Biochemist: Our target is UPF0102 protein F9K33_08970, a bacterial protein, and the binder is a nanobody. Residues are numbered sequentially along each chain.
Target sequence: MPSKSKTVGNRGESLAEEFLRKKNYEILAKQYRFRNGEIDIVAKTGTILVFVEVKTADLTYVSESPFGEPETWLTVTKQKFLRKSAEHYLWKNKIGEMDCRFDLIAVRIYSDHEEINHIENAFWM
Starting nanobody: QVQLQESGGGLVQPGGSLRLSCAASGSVTSETVFGWYRQPPGKQREWVATIYGVDYTRYADSVKGRFAISRDNAKNTVYLQMNDLKPEDTAVYYCNAETEEDESWGQGTQVTVSS

Computed backbone of the complex, before any changes:
């Protein structure tokens, strides 16, 4: 059986996907992995390829699951892994020159609603 | 499993050139991703270059325009052409191979750039 933490994470990723679709992003892939890096969502908006990381907090019962500032969400090491997975995606899918960026989506799940904060261009490719 | 053996290191003057070779054997495929890393004296290992397939390459900023990674599939060999060498390029250079499952490293080859 999946853990409560994994179930919350899966729900957060589904909410982020829906949020992006409502903003007219095209979803190209989910949970794209190469070695130690997994990109939660690969999407496209206009001519820009967007690699998305989703961070989810379950606040249903006023739980203390603090988000840090966006700049602290990913370590330098994690960013390196994500960049390598993004390059692997570009090569594997034969994508030539295209503007790329990394975005972060914070999903806060409350008992009666969710909040989504979309941070564009969170770190450089 | 992929096995890697580097060669081609040595002593060179600033502004000189060297070509490193990395012979790969074992379970090498067209999807194997190769890279070069280096460890300068007293420093941590740092990324230098990566090649995906035969023509998709990426470089660290410090070596762009001076170094070129290439791959010869017929020989199962990966190269690092190093031009306009500088003293700060002095390091042990390691070849790296990655698949979705595994990572392999060579034993390293010393490059020393000294006037």
How does the starting design sit?

Structural biologist: It covers a patch made of one target helix (Lys84, Glu87, His88, Leu90, Trp91, Lys92) and a neighbouring strand and loop (Arg33, Phe34, Arg35). In the nanobody's CDR1, Glu31 forms a salt bridge with target Lys92, and Val33 rests against Phe34. In CDR2, Tyr52 and Tyr56 lie along the helix, and Arg58 pairs with Glu87. In CDR3, Glu98 pairs with Arg35 and Lys84, and Glu103 with Arg35. Any gain, loss or tie we discuss is, like the structures themselves, a computed estimate and not a measurement.

Biochemist: The first trial puts histidine in place of Arg58 and aspartate in place of Glu101. Arg58 holds target Glu87 through a salt bridge; Glu101 only grazes Arg35. Does the pair raise, lower or preserve predicted binding?

Structural biologist: Preserves it, by prediction, so the baseline stays as it is. His58 still touches Glu87 but without the salt bridge, and Asp101 has no steady contact. The hydrogen bond to Glu87 passes from Tyr56 to Tyr52, which may help offset the lost charge pairing.

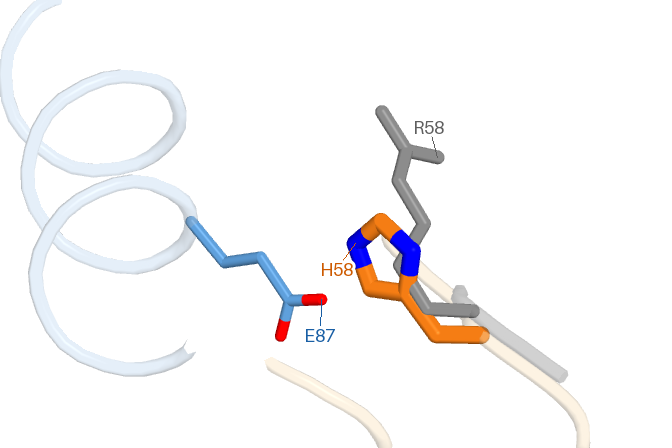
Close-up of histidine in place of Arg58, near target Glu87, with the old side chain in gray, the new one in orange and the target in blue. Here and below, any dashes link polar atoms that lie close in one sampled model; the text follows the consensus of the predictions, so the two can differ.

Biochemist: Next, phenylalanine in place of Thr99, a CDR3 residue that lightly brushes target Phe34 and Arg35. Is that an upgrade?

Structural biologist: No, more of a sidegrade in the predictions, and the baseline is kept. Phe99 finds no steady partner on the target. Small contacts appear elsewhere: Glu31 against Trp91, Glu103 against Arg35, and a backbone hydrogen bond between Glu100 and Arg35. The new ring probably adds little because it has nothing to rest on.

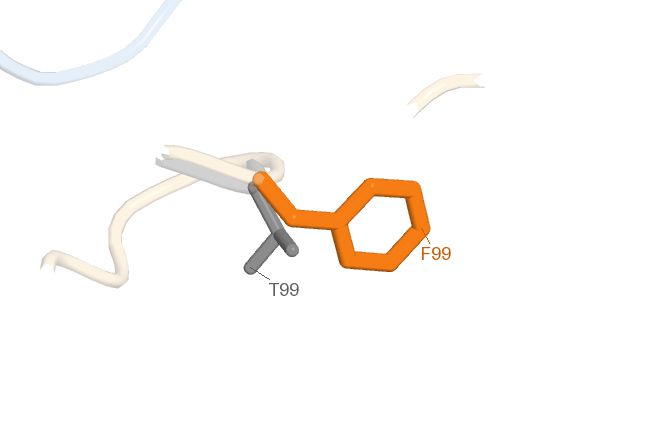
Close-up of phenylalanine in place of Thr99, with no target residue near enough to be drawn.

Biochemist: Now leucine in place of Glu31, together with histidine in place of Arg58. Glu31 pairs with target Lys92, and Arg58 with Glu87. Would this variant outcompete the baseline for the target?

Structural biologist: No, plausibly it would lose, so neither change is kept. Leu31 turns to Trp91, and His58 touches Glu87 without a salt bridge. Two charge pairings are gone, which likely costs more than the greasy contact returns. The trial can't say which change matters more.

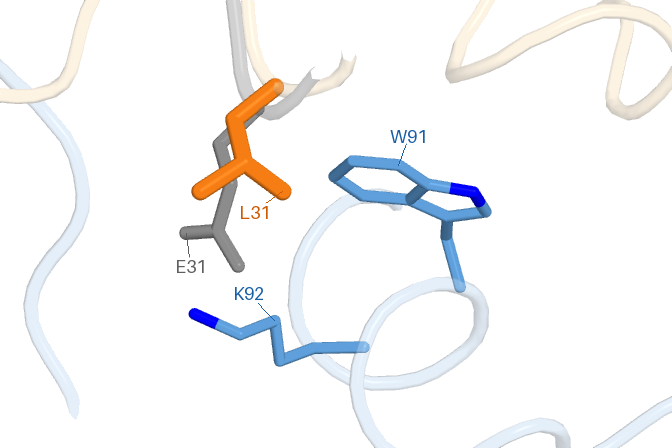
Close-up of leucine in place of Glu31, near target Trp91 and Lys92.

Biochemist: The next trial has threonine in place of Glu31 and arginine in place of Gly53. Gly53, in CDR2, just grazes target Trp91. If these were the only differences from the baseline, would binding remain the same?

Structural biologist: No, it is predicted to decrease, and by a wide margin. The baseline stands. The model can't settle on how this variant docks, so there are no new contacts to read. Threonine has no charge to offer Lys92, a likely part of the problem, though Arg53 may share the blame.

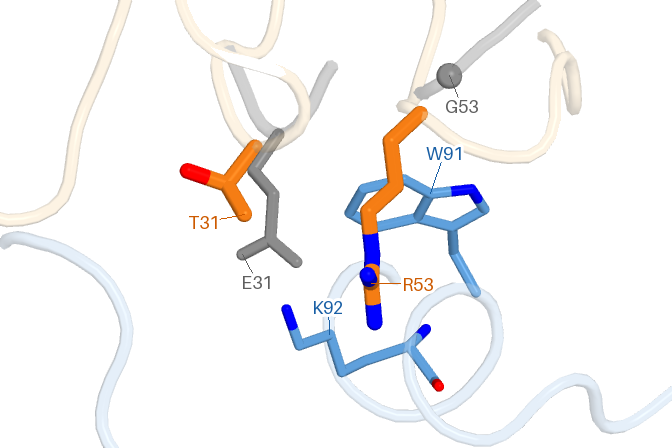
Close-up of threonine in place of Glu31 and arginine in place of Gly53, laid onto the earlier design's pose near target Trp91 and Lys92.

Biochemist: What about two aromatics at those positions, tryptophan in place of Glu31 and phenylalanine in place of Gly53? The old residues are the same: Glu31 on Lys92, Gly53 skimming Trp91. Is predicted binding raised, lowered or preserved?

Structural biologist: Lowered, again heavily, and the baseline doesn't move. No reliable placement comes out of the model. Tryptophan can't replace the negative charge facing Lys92, and two bulky rings may also crowd the helix. The two effects can't be separated here.

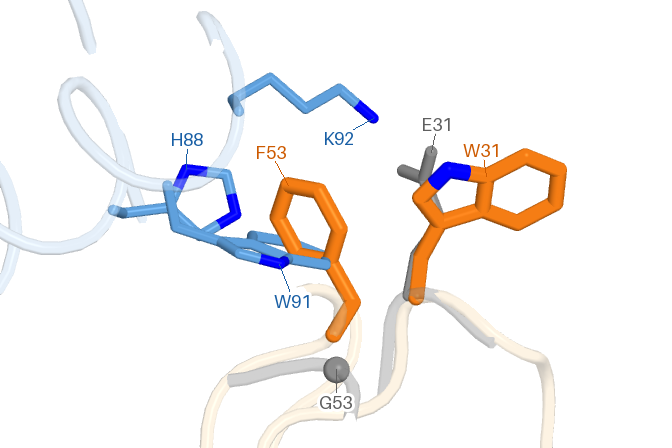
Close-up of tryptophan in place of Glu31 and phenylalanine in place of Gly53, laid onto the earlier design's pose near target His88, Trp91 and Lys92.

Biochemist: In CDR3, tryptophan in place of Asp102, which makes only slight contact with target Arg35. An upgrade?

Structural biologist: No, a downgrade by prediction; Asp102 stays. Trp102 also meets Arg35 only slightly, while Glu98 gains contact with Phe34. The contacts don't account for the loss, though removing a negative charge near an arginine may contribute.

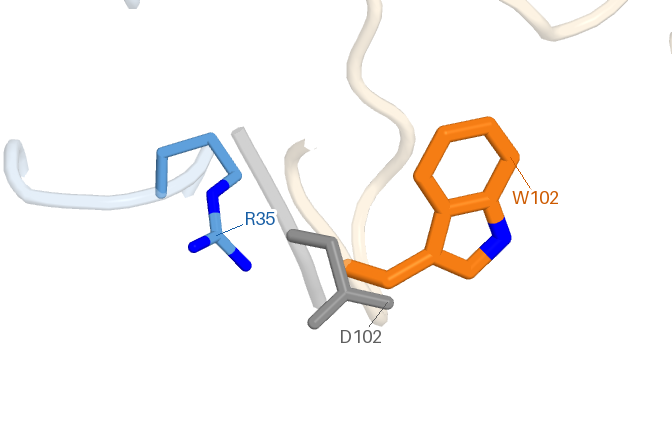
Close-up of tryptophan in place of Asp102, near target Arg35.

Biochemist: Tyrosine in place of Glu31, with nothing else altered, so the Lys92 salt bridge is the contact at stake. Would it outcompete the baseline?

Structural biologist: No, plausibly it would lose, and badly. The baseline holds. The predicted complex has no dependable arrangement, but this time the change stands alone, so the drop belongs to position 31. Tyrosine is polar but uncharged, which suggests that the negative charge is what suits Lys92.

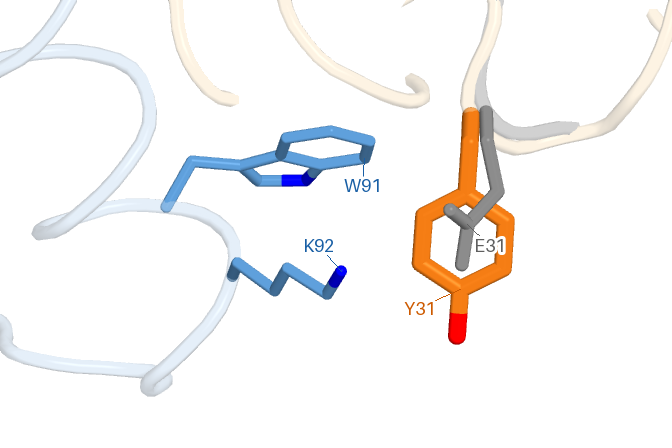
Close-up of tyrosine in place of Glu31, near target Trp91 and Lys92.

Biochemist: Now methionine in place of Tyr52 and leucine in place of Tyr56. Tyr52 lies against target Glu87, His88 and Trp91; Tyr56 touches Glu87, Leu90 and Trp91 and hydrogen-bonds to Glu87. Would binding remain the same?

Structural biologist: No, it is expected to decrease sharply, so both tyrosines stay. The model loses its grip on the binding mode. The pair removes two aromatic rings and a hydrogen bond from the helix, a plausible cause, but the trial doesn't show which tyrosine matters more.

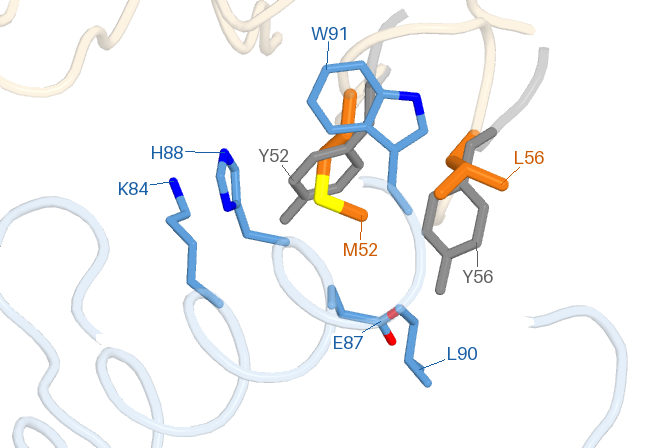
Close-up of methionine in place of Tyr52 and leucine in place of Tyr56, laid onto the earlier design's pose near target Lys84, Glu87, His88, Leu90 and Trp91.

Biochemist: Phenylalanine in place of Arg58 and tryptophan in place of Glu98. Arg58 pairs with target Glu87, and Glu98 with both Arg35 and Lys84. Raised, lowered or preserved?

Structural biologist: Lowered, by a large predicted margin, and neither change is adopted. No trustworthy pose emerges. Both replacements are uncharged, so every salt bridge at these two positions is forfeited, which probably hurts. How the damage divides is unknown.

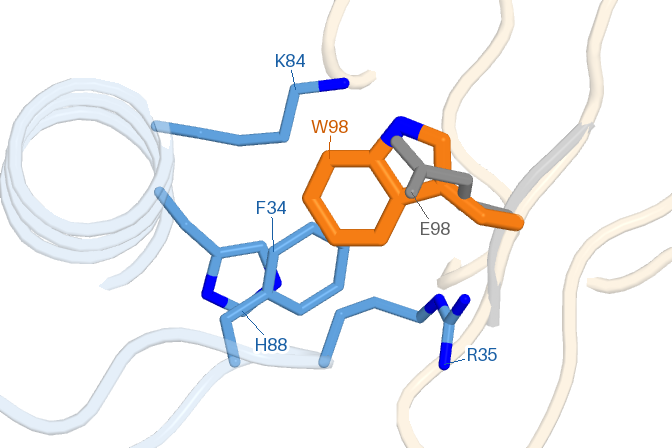
Close-up of tryptophan in place of Glu98, laid onto the earlier design's pose near target Phe34, Arg35, Lys84 and His88.

Biochemist: Glutamine in place of Glu100. The glutamate lightly touches target Phe34, Arg35 and His88. Is it an upgrade?

Structural biologist: Yes, a predicted upgrade, and Gln100 joins the baseline. Its side chain hydrogen-bonds to the backbone of Arg33 and Arg35, and it rests against Phe34. A neutral, polar amide seems to suit the exposed backbone of this strand better than the charged acid did.

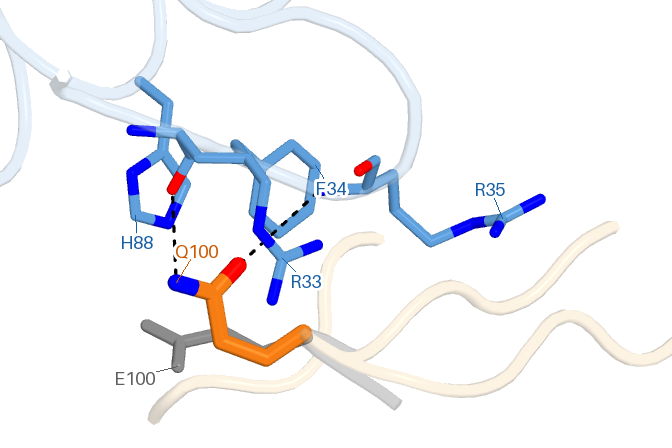
Close-up of glutamine in place of Glu100, near target Arg33, Phe34, Arg35 and His88.

Biochemist: With that baseline, take tryptophan in place of Gln100, giving up those side-chain hydrogen bonds. Would it outcompete the baseline?

Structural biologist: No, plausibly it would lose, so Gln100 stays. Trp100 covers Arg33, Phe34 and His88 and shares a backbone hydrogen bond with Arg35, while Glu31 also touches Trp91. More surface is touched, yet the prediction falls, perhaps because the amide's hydrogen bonds are missing.

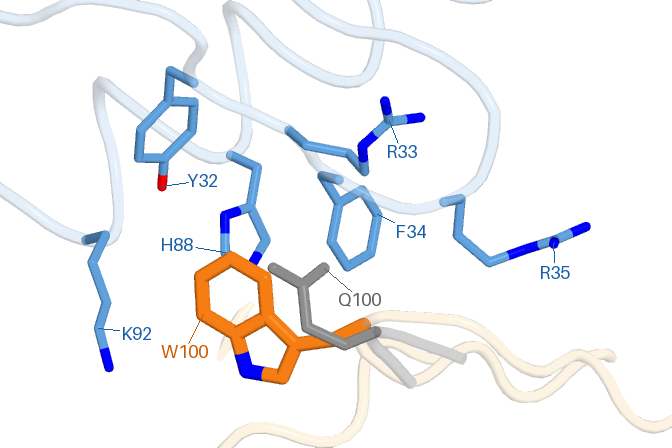
Close-up of tryptophan in place of Gln100, near target Tyr32, Arg33, Phe34, Arg35, His88 and Lys92.

Biochemist: Tryptophan in place of Asp102 again, now alongside Gln100. Asp102 still only skims Arg35. Would binding remain the same?

Structural biologist: No, it is predicted to decrease, as it did before Gln100 arrived. Asp102 remains in the baseline. Trp102 makes the same slight contact with Arg35, so the contacts explain little; the lost negative charge is again a possible factor.

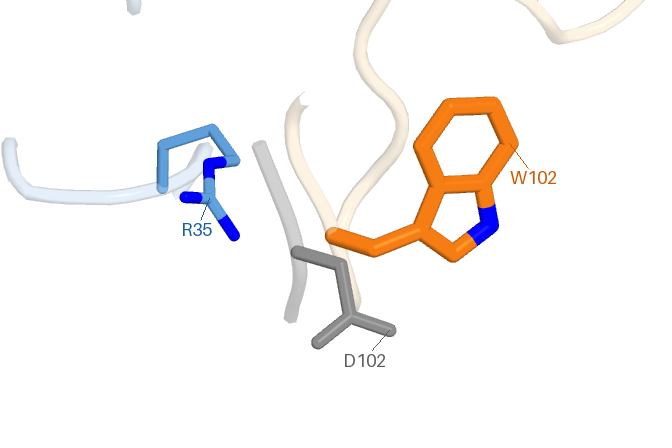
Close-up of tryptophan in place of Asp102, near target Arg35.

Biochemist: Phenylalanine in place of Tyr52 and aspartate in place of Glu101. Tyr52 lies on target Glu87, His88 and Trp91, and in this baseline Glu101 forms a salt bridge with Arg33. Does the pair raise, lower or preserve binding?

Structural biologist: Raises it, by prediction, and both changes enter the baseline. Phe52 touches the same three residues, and Asp101 keeps the salt bridge. The contacts don't reveal the source of the gain, and the credit can't be divided. Tyr52's hydroxyl had no hydrogen bond to the target here, so losing it may cost little.

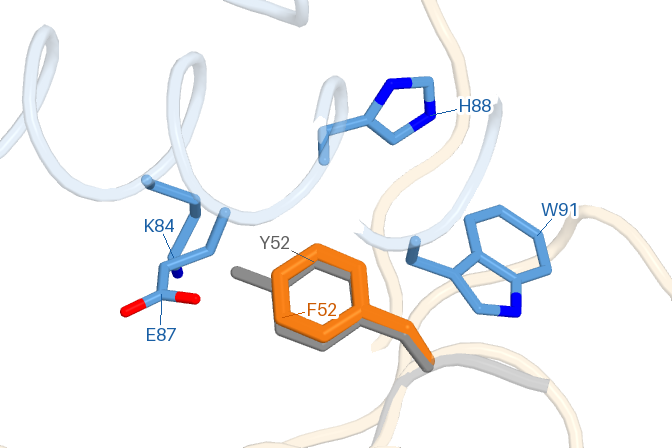
Close-up of phenylalanine in place of Tyr52, near target Lys84, Glu87, His88 and Trp91.

Biochemist: Histidine in place of Arg58, this time alone on the new baseline. Arg58 still has its salt bridge to Glu87. An upgrade?

Structural biologist: No, a steep predicted downgrade; Arg58 stays. The model offers no firm pose. With Asp101 on the starting design, the same change came out even. There, Tyr52 picked up a hydrogen bond to Glu87; Phe52 has no hydroxyl to do that, which may be why the loss now shows.

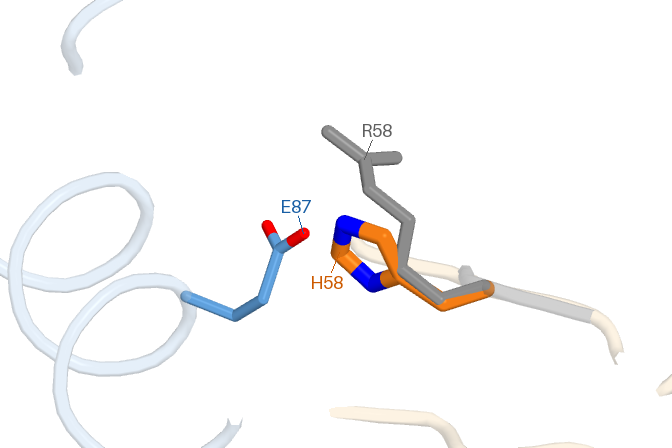
Close-up of histidine in place of Arg58, laid onto the earlier design's pose near target Glu87.

Biochemist: Tryptophan in place of Val33, the CDR1 residue resting on target Phe34. Would it outcompete the baseline?

Structural biologist: No, plausibly it would lose by a wide margin, so Val33 is retained. The docking becomes uncertain, leaving no contacts to interpret. Tryptophan is far larger than valine, and the space beside Phe34 is probably too tight for it.

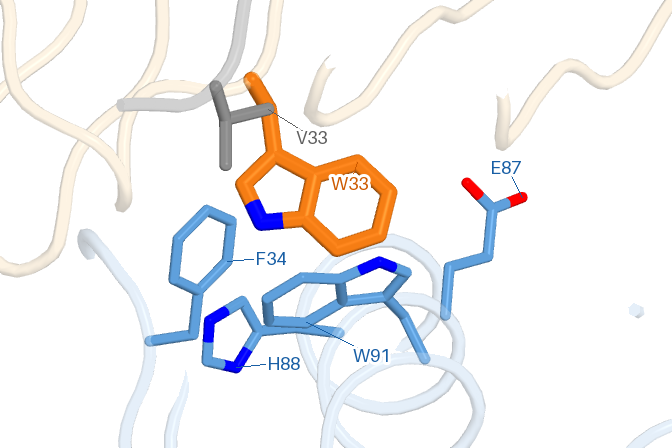
Close-up of tryptophan in place of Val33, near target Phe34, Glu87, His88 and Trp91.

Biochemist: Histidine in place of Phe52 and isoleucine in place of Gln100. Phe52 lies on Glu87, His88 and Trp91; Gln100 hydrogen-bonds to Arg33 and Arg35 and touches Phe34. Would binding remain the same?

Structural biologist: No, it is predicted to decrease greatly, and the baseline is unchanged. The variant has no well-defined pose. Isoleucine can't make glutamine's side-chain hydrogen bonds, and histidine is a smaller, more polar ring than phenylalanine. Either could contribute.

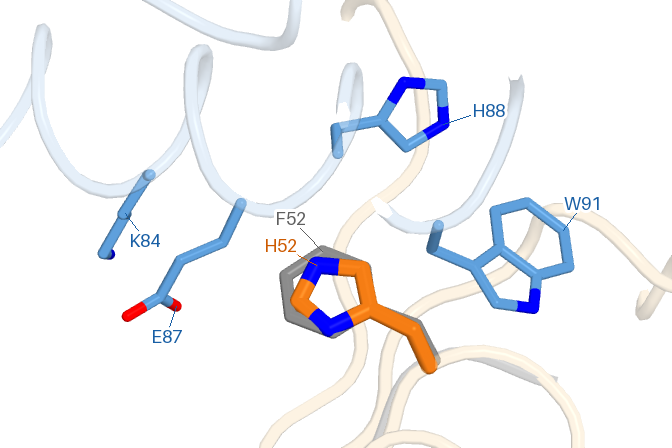
Close-up of histidine in place of Phe52, near target Lys84, Glu87, His88 and Trp91.

Biochemist: So which design comes out best overall?

Structural biologist: The one carrying Phe52, Gln100 and Asp101. It is predicted to be far better than the start, though confidence in its modelled interface is only moderate.
Best design: QVQLQESGGGLVQPGGSLRLSCAASGSVTSETVFGWYRQPPGKQREWVATIFGVDYTRYADSVKGRFAISRDNAKNTVYLQMNDLKPEDTAVYYCNAETQDDESWGQGTQVTVSS

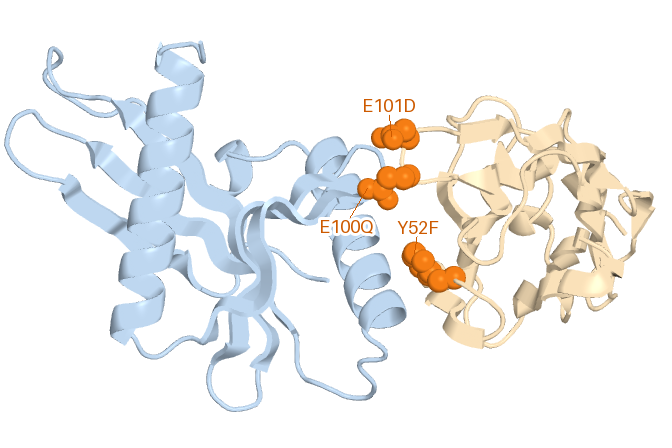
The whole final complex, with the target in pale blue, the binder in pale orange and the side chains that differ from the start as orange spheres.

Biochemist: What does this target want from a binder?

Structural biologist: The predictions favor matching charge around the rim. Keep glutamate at 31 for Lys92: every uncharged substitute fell, and tyrosine did so alone. Keep arginine at 58 for Glu87; histidine was tolerated once, in company, but failed alone on the later baseline. Acids at 98, 101 and 103 face the target's arginines, with Glu98 also reaching Lys84. Position 101 accepts aspartate, while 103 was never varied.

Against the helix, the predictions favor aromatics: phenylalanine at 52 and tyrosine at 56, though the evidence there comes from paired changes. Beside Phe34, keep valine at 33. At 100, glutamine suits the strand's backbone, and tryptophan did worse despite touching more.

What to avoid is trading charge or a well-placed amide for bulk. Tryptophan lost at 33, 100 and, twice, at 102, where the contacts don't say why.